# Nanobody recognition of a Campylobacter RelE/StbE toxin

The starting design was a nanobody set against a largely helical face of its target, a RelE/StbE family addiction module toxin from Campylobacter. All structures and binding changes described here were computed, not measured.

Target: MVAKMYEIIIPNKVDKMIKSIQKGDRQNAIRILFAIENLRNSNDPFSLKNCKKLENFENIYRWKVGQDYRIIGKKIKEALVLELIKVSKRKDSIKNKCYDLNQ

Starting binder: QVQLQESGGGLVQPGGSLRLSCAASGFTIRYLFMYWVRQAPEKGLEWVSTILVYLGIKYYADSVKGRFTVSRDNAKNTLYLQMNSLKPEDAAQYYCAKRGIGGPPMADLYRGQGTQVTVSS

Backbone model:
């Protein structure tokens, strides 16, 4: 029996964002793809060192990717639906994305 | 079922060329780091090449740089390794691979059965 993995769902908007990041920030594009691979290959992505559950949101988790990026994932059954955020000096950027995911 | 199947190996003279193929099934290579490694008799696995498939970013061991080219065809879910200017030192069983569960990229690879490359005059 094969070990159970979460299905990682990368919406088209995230796909396009990764391509855009590559053009100006190649190293972070590589880090982001490596982080997504870590999620895909983990038996328990929620226990990864760079993961935190976001309080006040149902089934939403955040993974740090370097200083500048965060992966946001909504857990739906055996899948993670991803969003990608560039961290900014605006204090609400992660909260705003989480609200969008919960709508 | 997850499977990697290498092909295209054979016997070639020094200075010759071969093109290896790696067909993946049961998973898509699109977002993955994929690897070519090789193993000669009485030696451990040697890293040859890496490709970050989605971005087309390629890395090579110094011993093959300039002579080998990794590529992919996402529609066929297939990797390729073009090997030019082959040397006797390149003779080995060649494997394509993906990262295994939980480990660093090169420490825990899932690989196919391999294809043999023989270089002799």
């Amino acid at each position: 029996m094969v070990a159970k993995m979460y299905e990682i769902i990368i919406p088209n908007k995230v796909d396009k964002m990764i391509k855009s990041i590559q053009k100006g920030d190649r190293q972070n594009a590589i880090r982001i793809l490596f982080a997504i691979e870590n999620l895909r290959n983990s038996n328990d992505p929620f226990s990864l060192k760079n993961c935190k559950k976001l309080e006040n949101f149902e089934n939403i988790y955040r993974w740090k990717v370097g200083q500048d990026y965060r992966i946001i994932g909504k857990k739906i059954k055996e899948a993670l639906v991803l969003e990608l955020i560039k961290v900014s000096k605006r204090k609400d950027s992660i909260k705003n994305k989480c609200y969008d995911l919960n709508q | 079922q997850v499977q990697l199947q290498e092909s295209g190996g054979g016997l070639v003279q020094p200075g010759g060329s071969l093109r290896l193929s790696c067909a993946a099934s049961g998973f898509t290579i699109r977002y993955l780091f994929m690897y070519w490694v090789r193993q000669a008799p009485e030696k451990g696995l040697e890293w040859v090449s890496t490709i970050l498939v989605y971005l087309g970013i390629k890395y090579y061991a110094d011993s093959v740089k300039g002579r080998f080219t990794v590529s992919r065809d996402n529609a066929k879910n297939t990797l390729y390794l073009q090997m030019n200017s082959l040397k006797p030192e390149d003779a080995a069983q060649y494997y394509c691979a993906k990262r295994g569960i939980g480990g660093p990229p090169m420490a825990d690879l899932y690989r196919g059965q391999g294809t043999q490359v023989t270089v002799s005059s």

Residues are numbered sequentially along each chain, without an antibody scheme. The binder's F33 in CDR1 and L52, Y54, L55 and I57 in CDR2 covered a nonpolar patch formed by target I18, A29, I30, L33 and F34. Polar contacts flanked it: binder R30, Y31 and Y54 engaged target D15, while R99 in CDR3 reached target E37 and N38.

Each mutant was made from and compared with the reference, the best design so far, initially the starting binder.

## 1. L32->G + Y54->D

Binder L32 rested against target E37, while Y54 hydrogen-bonded to target D15 and lay against I18, K19 and L33. Carrying both replacements, the binder formed a weaker predicted interaction than the reference. No reliable pose emerged. Both replacements removed nonpolar surface, a plausible cost that could not be apportioned between them.

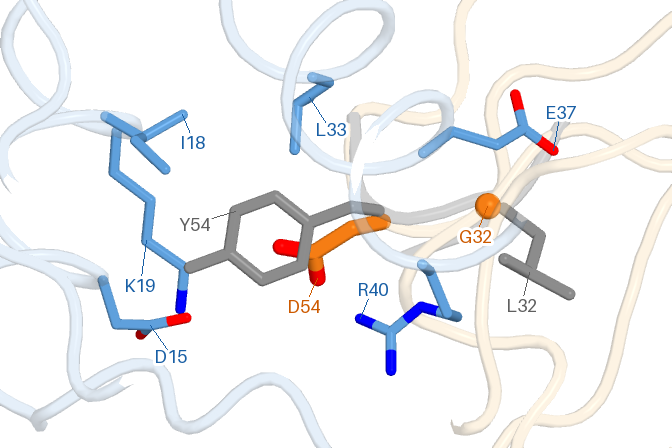
L32->G + Y54->D is laid onto the reference pose near target D15, I18, K19, L33 and E37, with old side chains gray, new ones orange and target residues blue. In every panel, a dashed line is a polar contact in that particular model; the text goes by what most predictions agree on, which may be fewer bonds.

## 2. L32->W

Tryptophan replaced the binder leucine that lay against target E37. With it, the modelled hold on the target loosened. The new contacts were uncertain, but the rigid indole may have fitted poorly in a space suited to leucine.

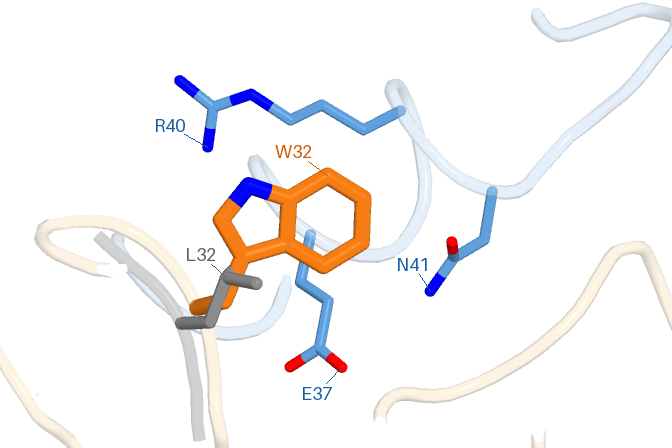
L32->W is shown beside target E37, R40 and N41.

## 3. L55->Y

Binder L55 nestled among target Q22, A29 and L33. Benchmarked against the reference, the tyrosine mutant ranked lower for predicted binding. It could not be placed with confidence. A longer, polar-tipped side chain may have been hard to accommodate so close to the target's helices.

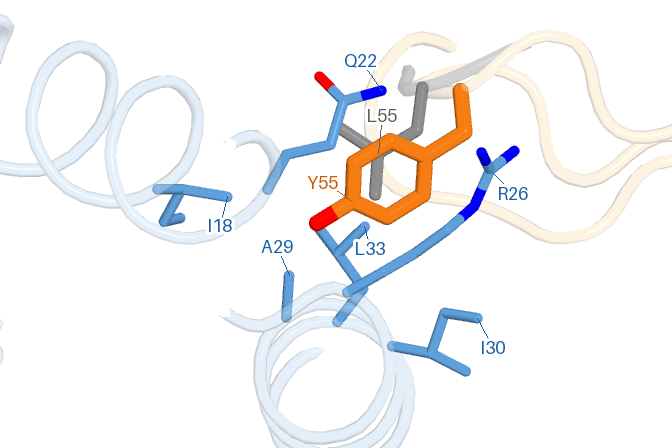
L55->Y is shown among target Q22, R26, A29 and L33.

## 4. I101->T

In CDR3, binder I101 leaned on target M5. Bearing threonine there, the binder was predicted to bind with about the same strength, and the reference stood.

T101 only grazed target N41 and N43. Binder R99 gained contact with target F34, L55 lost target A29, and R30 no longer sat near the like-charged target K19. These gains and losses may have cancelled.

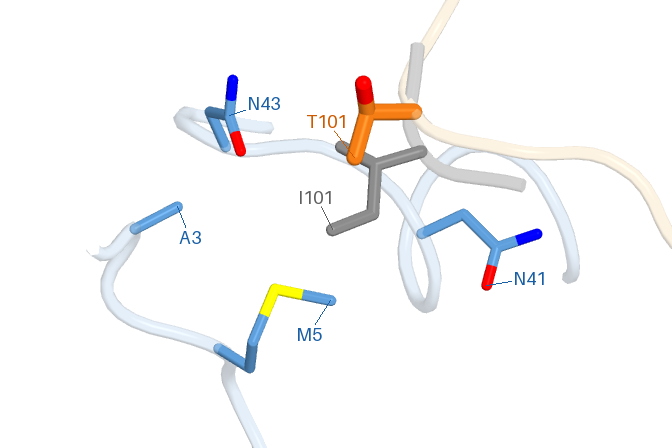
I101->T is shown with target A3, M5, N41 and N43.

## 5. F33->I

The ring of binder F33 spanned target I30, F34 and E37. Given isoleucine instead, predicted binding dropped, and the pose was uncertain. Since isoleucine is also hydrophobic, the ring's breadth or flat shape probably mattered.

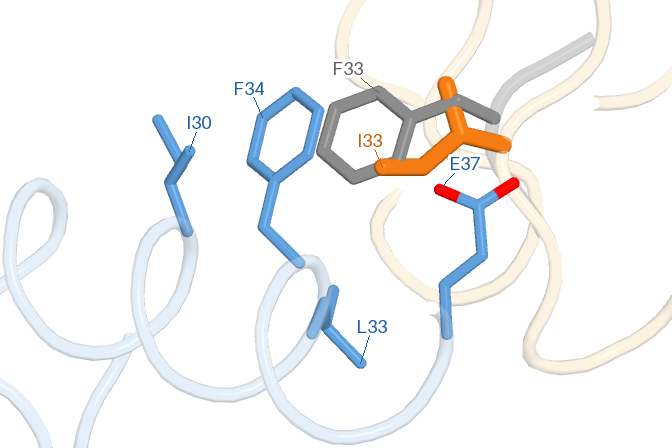
F33->I is shown against target I30, L33, F34 and E37.

## 6. R99->S

Binder R99 lay along target E37 and hydrogen-bonded to N38. With serine, the computed interaction was weaker than that of the reference. No dependable geometry was obtained, but serine presumably lacked the reach for these contacts, and it offered no positive charge to the acidic E37.

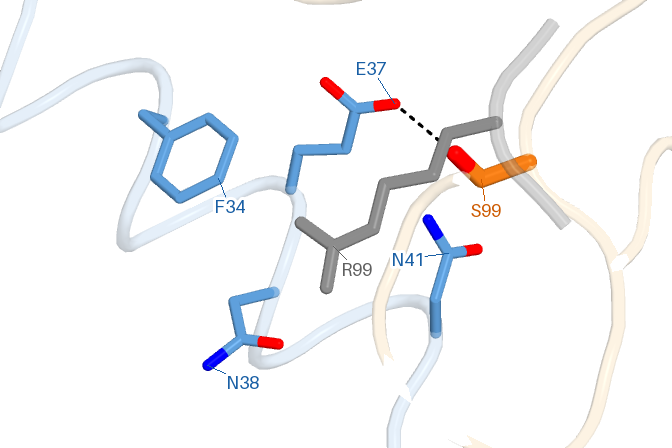
R99->S is shown with target F34, E37, N38 and N41.

## 7. R30->L + R99->K

Binder R30 formed a salt bridge with target D15, close to the positive K19, while R99 engaged target E37 and N38. With both arginines replaced, the predicted hold loosened, and the contacts were unresolved. Leucine cannot form a salt bridge, and lysine keeps arginine's charge without its flat hydrogen-bonding group. Either change could have been responsible.

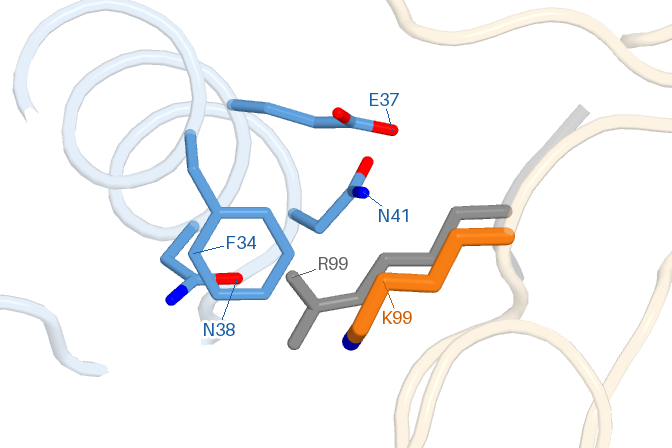
The R99->K replacement is shown with target F34, E37, N38 and N41.

## 8. Y54->S

Binder Y54 hydrogen-bonded to both the side chain and backbone of target D15 and covered I18, K19 and L33. The serine mutant ranked below the reference for predicted binding and had no trustworthy pose. Serine retained a hydroxyl but was probably too short to fill the site.

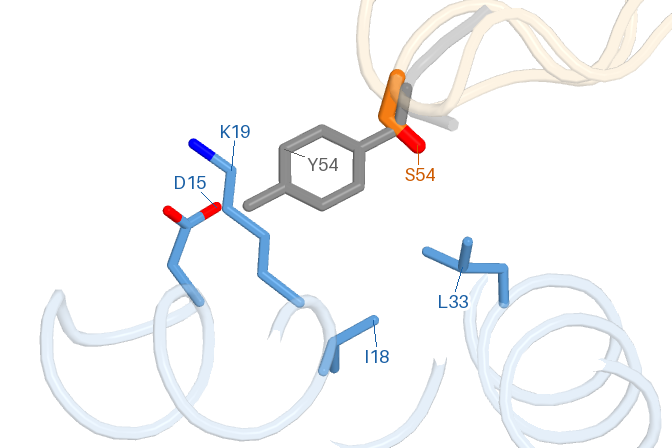
Y54->S is laid onto the reference pose beside target D15, I18, K19 and L33.

## 9. R30->Q + R99->N

Neutral amides replaced binder R30, the partner of target D15, and R99, the partner of target E37 and N38. Bearing both, the binder was expected to bind less strongly. Its placement was uncertain. Losing positive charge beside the target's acids may have contributed, although mutant 7 had also fallen while keeping a charge at position 99.

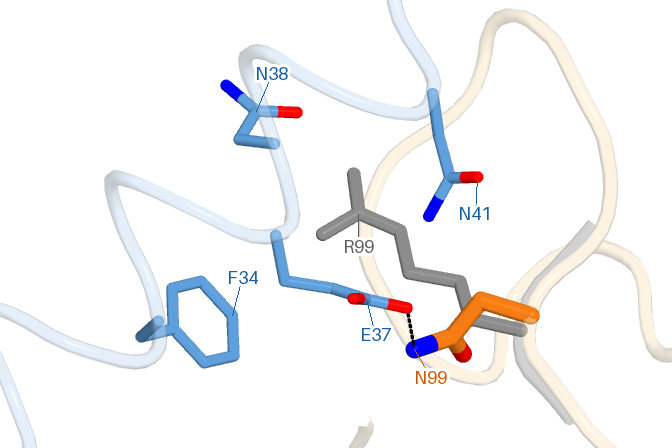
The R99->N replacement is shown with target F34, E37, N38 and N41.

## 10. Y54->E

Glutamate replaced the binder tyrosine that sat among target D15, I18, K19 and L33. Modelled binding dropped, with no reliable pose. As with aspartate and serine, a polar group probably made a poor cover for nonpolar surface, and target D15 may also have repelled the acid.

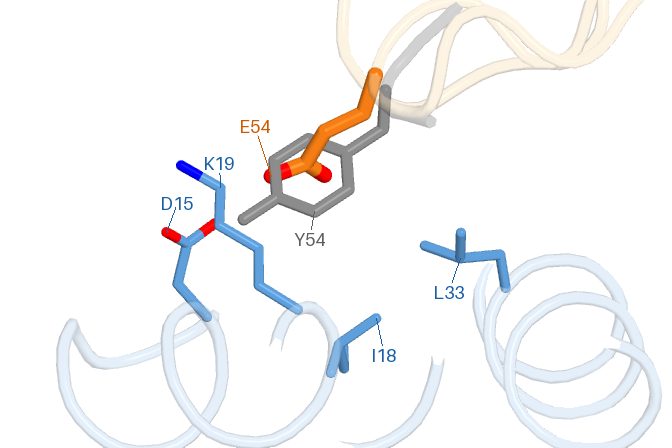
Y54->E is laid onto the reference pose beside target D15, I18, K19 and L33.

## 11. Y31->F + Y59->L

Binder Y31 rested on target I10 and hydrogen-bonded to D15, whereas Y59 in CDR2 only brushed target I30. The double mutant formed a weaker predicted interaction than the reference, and its contacts could not be assigned. Loss of the Y31 hydroxyl was a plausible cause, but a role for position 59 could not be excluded.

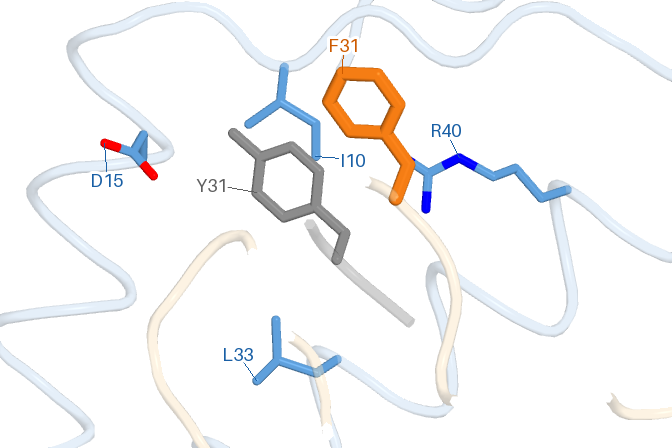
The Y31->F replacement is shown with target I10, D15, L33 and R40.

## 12. I101->Q

Glutamine replaced the binder isoleucine that touched target M5. The predicted hold was essentially unchanged, so the starting design remained the reference. Although the pose was uncertain, this result and that for threonine suggested that isoleucine brought little net benefit here.

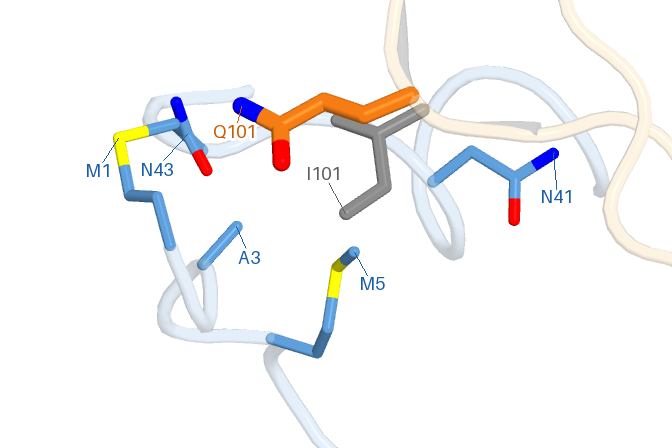
I101->Q is shown with target M1, A3, M5, N41 and N43.

## 13. F33->E + R99->Q

Binder F33 covered target I30, F34 and E37, while R99 met target E37 and N38. Against the reference, this mutant ranked lower for computed binding and yielded no dependable pose. Placing an acid on nonpolar surface and removing a positive charge near target E37 could each have been costly.

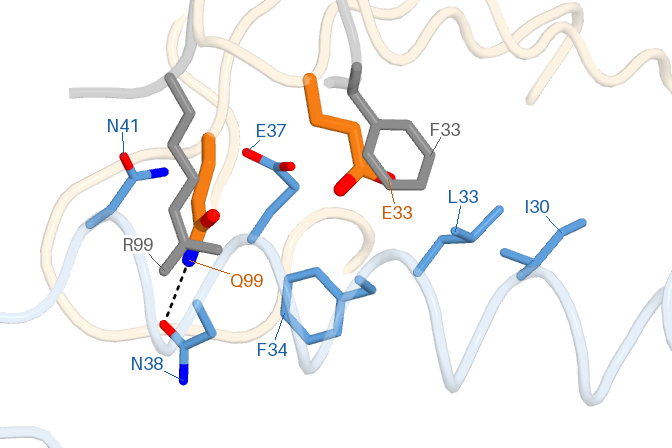
F33->E + R99->Q is shown with target I30, F34, E37 and N38.

## 14. I101->G

Glycine removed the side chain with which binder I101 had contacted target M5. The binder was predicted to bind far more strongly, and this mutant became the reference.

G101 only skimmed target N41, but binder R99 now lay against target F34 and formed a salt bridge with E37. The benefit therefore seemed indirect. Glycine's small size and backbone freedom may have let CDR3 settle in a way that isoleucine, threonine and glutamine did not.

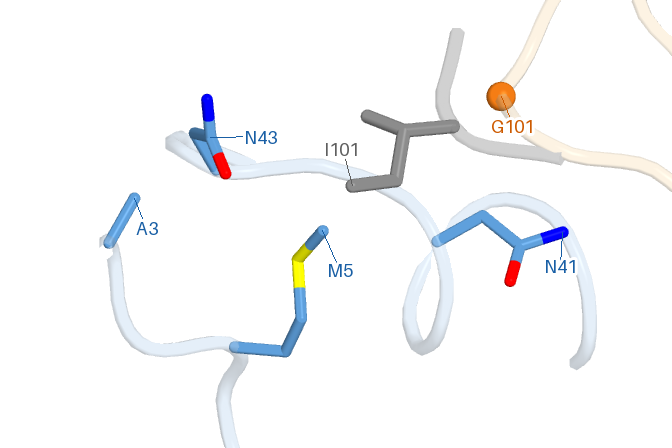
I101->G is shown with target A3, M5, N41 and N43.

## 15. G102->I

In the new reference, binder G102 made only glancing contact with target N38 and N41. Given isoleucine there, predicted binding rose sharply, and the replacement was carried forward alongside G101.

I102 pressed against target N38, N41 and S42, at the end of a helix. It probably filled space that glycine had left open, since even polar residues offer surface for close packing.

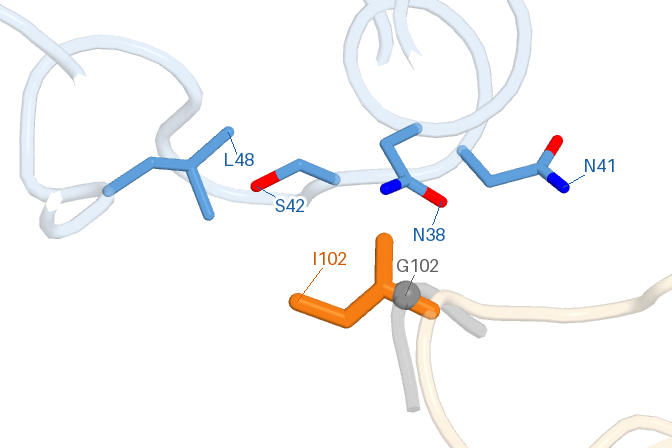
G102->I is shown with target N38, N41, S42 and L48.

## 16. L52->V + Y54->L

Binder L52 rested on target I30 and L33, and Y54 still bonded to target D15 while covering I18, K19 and L33. Carrying both replacements, the binder formed a stronger predicted interaction than the reference, and both were kept.

V52 scarcely reached target L33. L54 gave up target D15 but retained I18, K19 and L33. Binder F33 gained contact with target L33, while L55 gained target K19 and a backbone hydrogen bond to Q22. The smaller side chains may have let their neighbors sit closer, though neither replacement was tested alone. Together with the polar replacements at position 54, this suggested that nonpolar coverage mattered more there than tyrosine's hydrogen bonds.

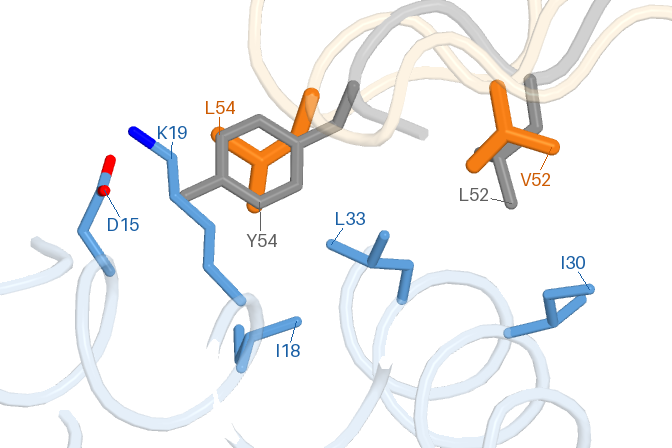
L52->V + Y54->L is shown with target D15, I18, K19, I30 and L33.

## What the target asked of a binder

The best design carried L52->V + Y54->L + I101->G + G102->I and ranked far above the start for predicted binding. Its interface was modelled with confidence.

Final binder: QVQLQESGGGLVQPGGSLRLSCAASGFTIRYLFMYWVRQAPEKGLEWVSTIVVLLGIKYYADSVKGRFTVSRDNAKNTLYLQMNSLKPEDAAQYYCAKRGGIGPPMADLYRGQGTQVTVSS

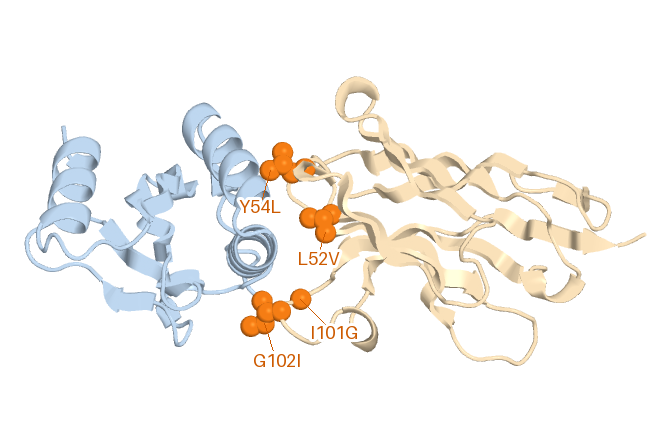
The final complex is shown with the target pale blue, the binder pale orange and side chains that differ from the start as orange spheres.

The predictions favored a closely fitted nonpolar center. On the binder, this meant an aromatic ring at 33 over target I30, L33 and F34, with aliphatic side chains at 54, 55 and 57 around target I18, A29, I30 and L33. Leucine suited position 32, against target E37 and R40.

At the edges, the favored design kept R30 and Y31 as polar partners of target D15, although they were varied only in double mutants. In CDR3, the predictions favored arginine at 99 for target F34, E37 and N38, glycine at 101, whose backbone bonded to target N41 in the final model, and isoleucine at 102 against the helix end.

They disfavored bulky aromatics at binder positions 32 and 55, small polar or acidic residues at 54, loss of the ring at 33, and every tested mutant that gave up R99.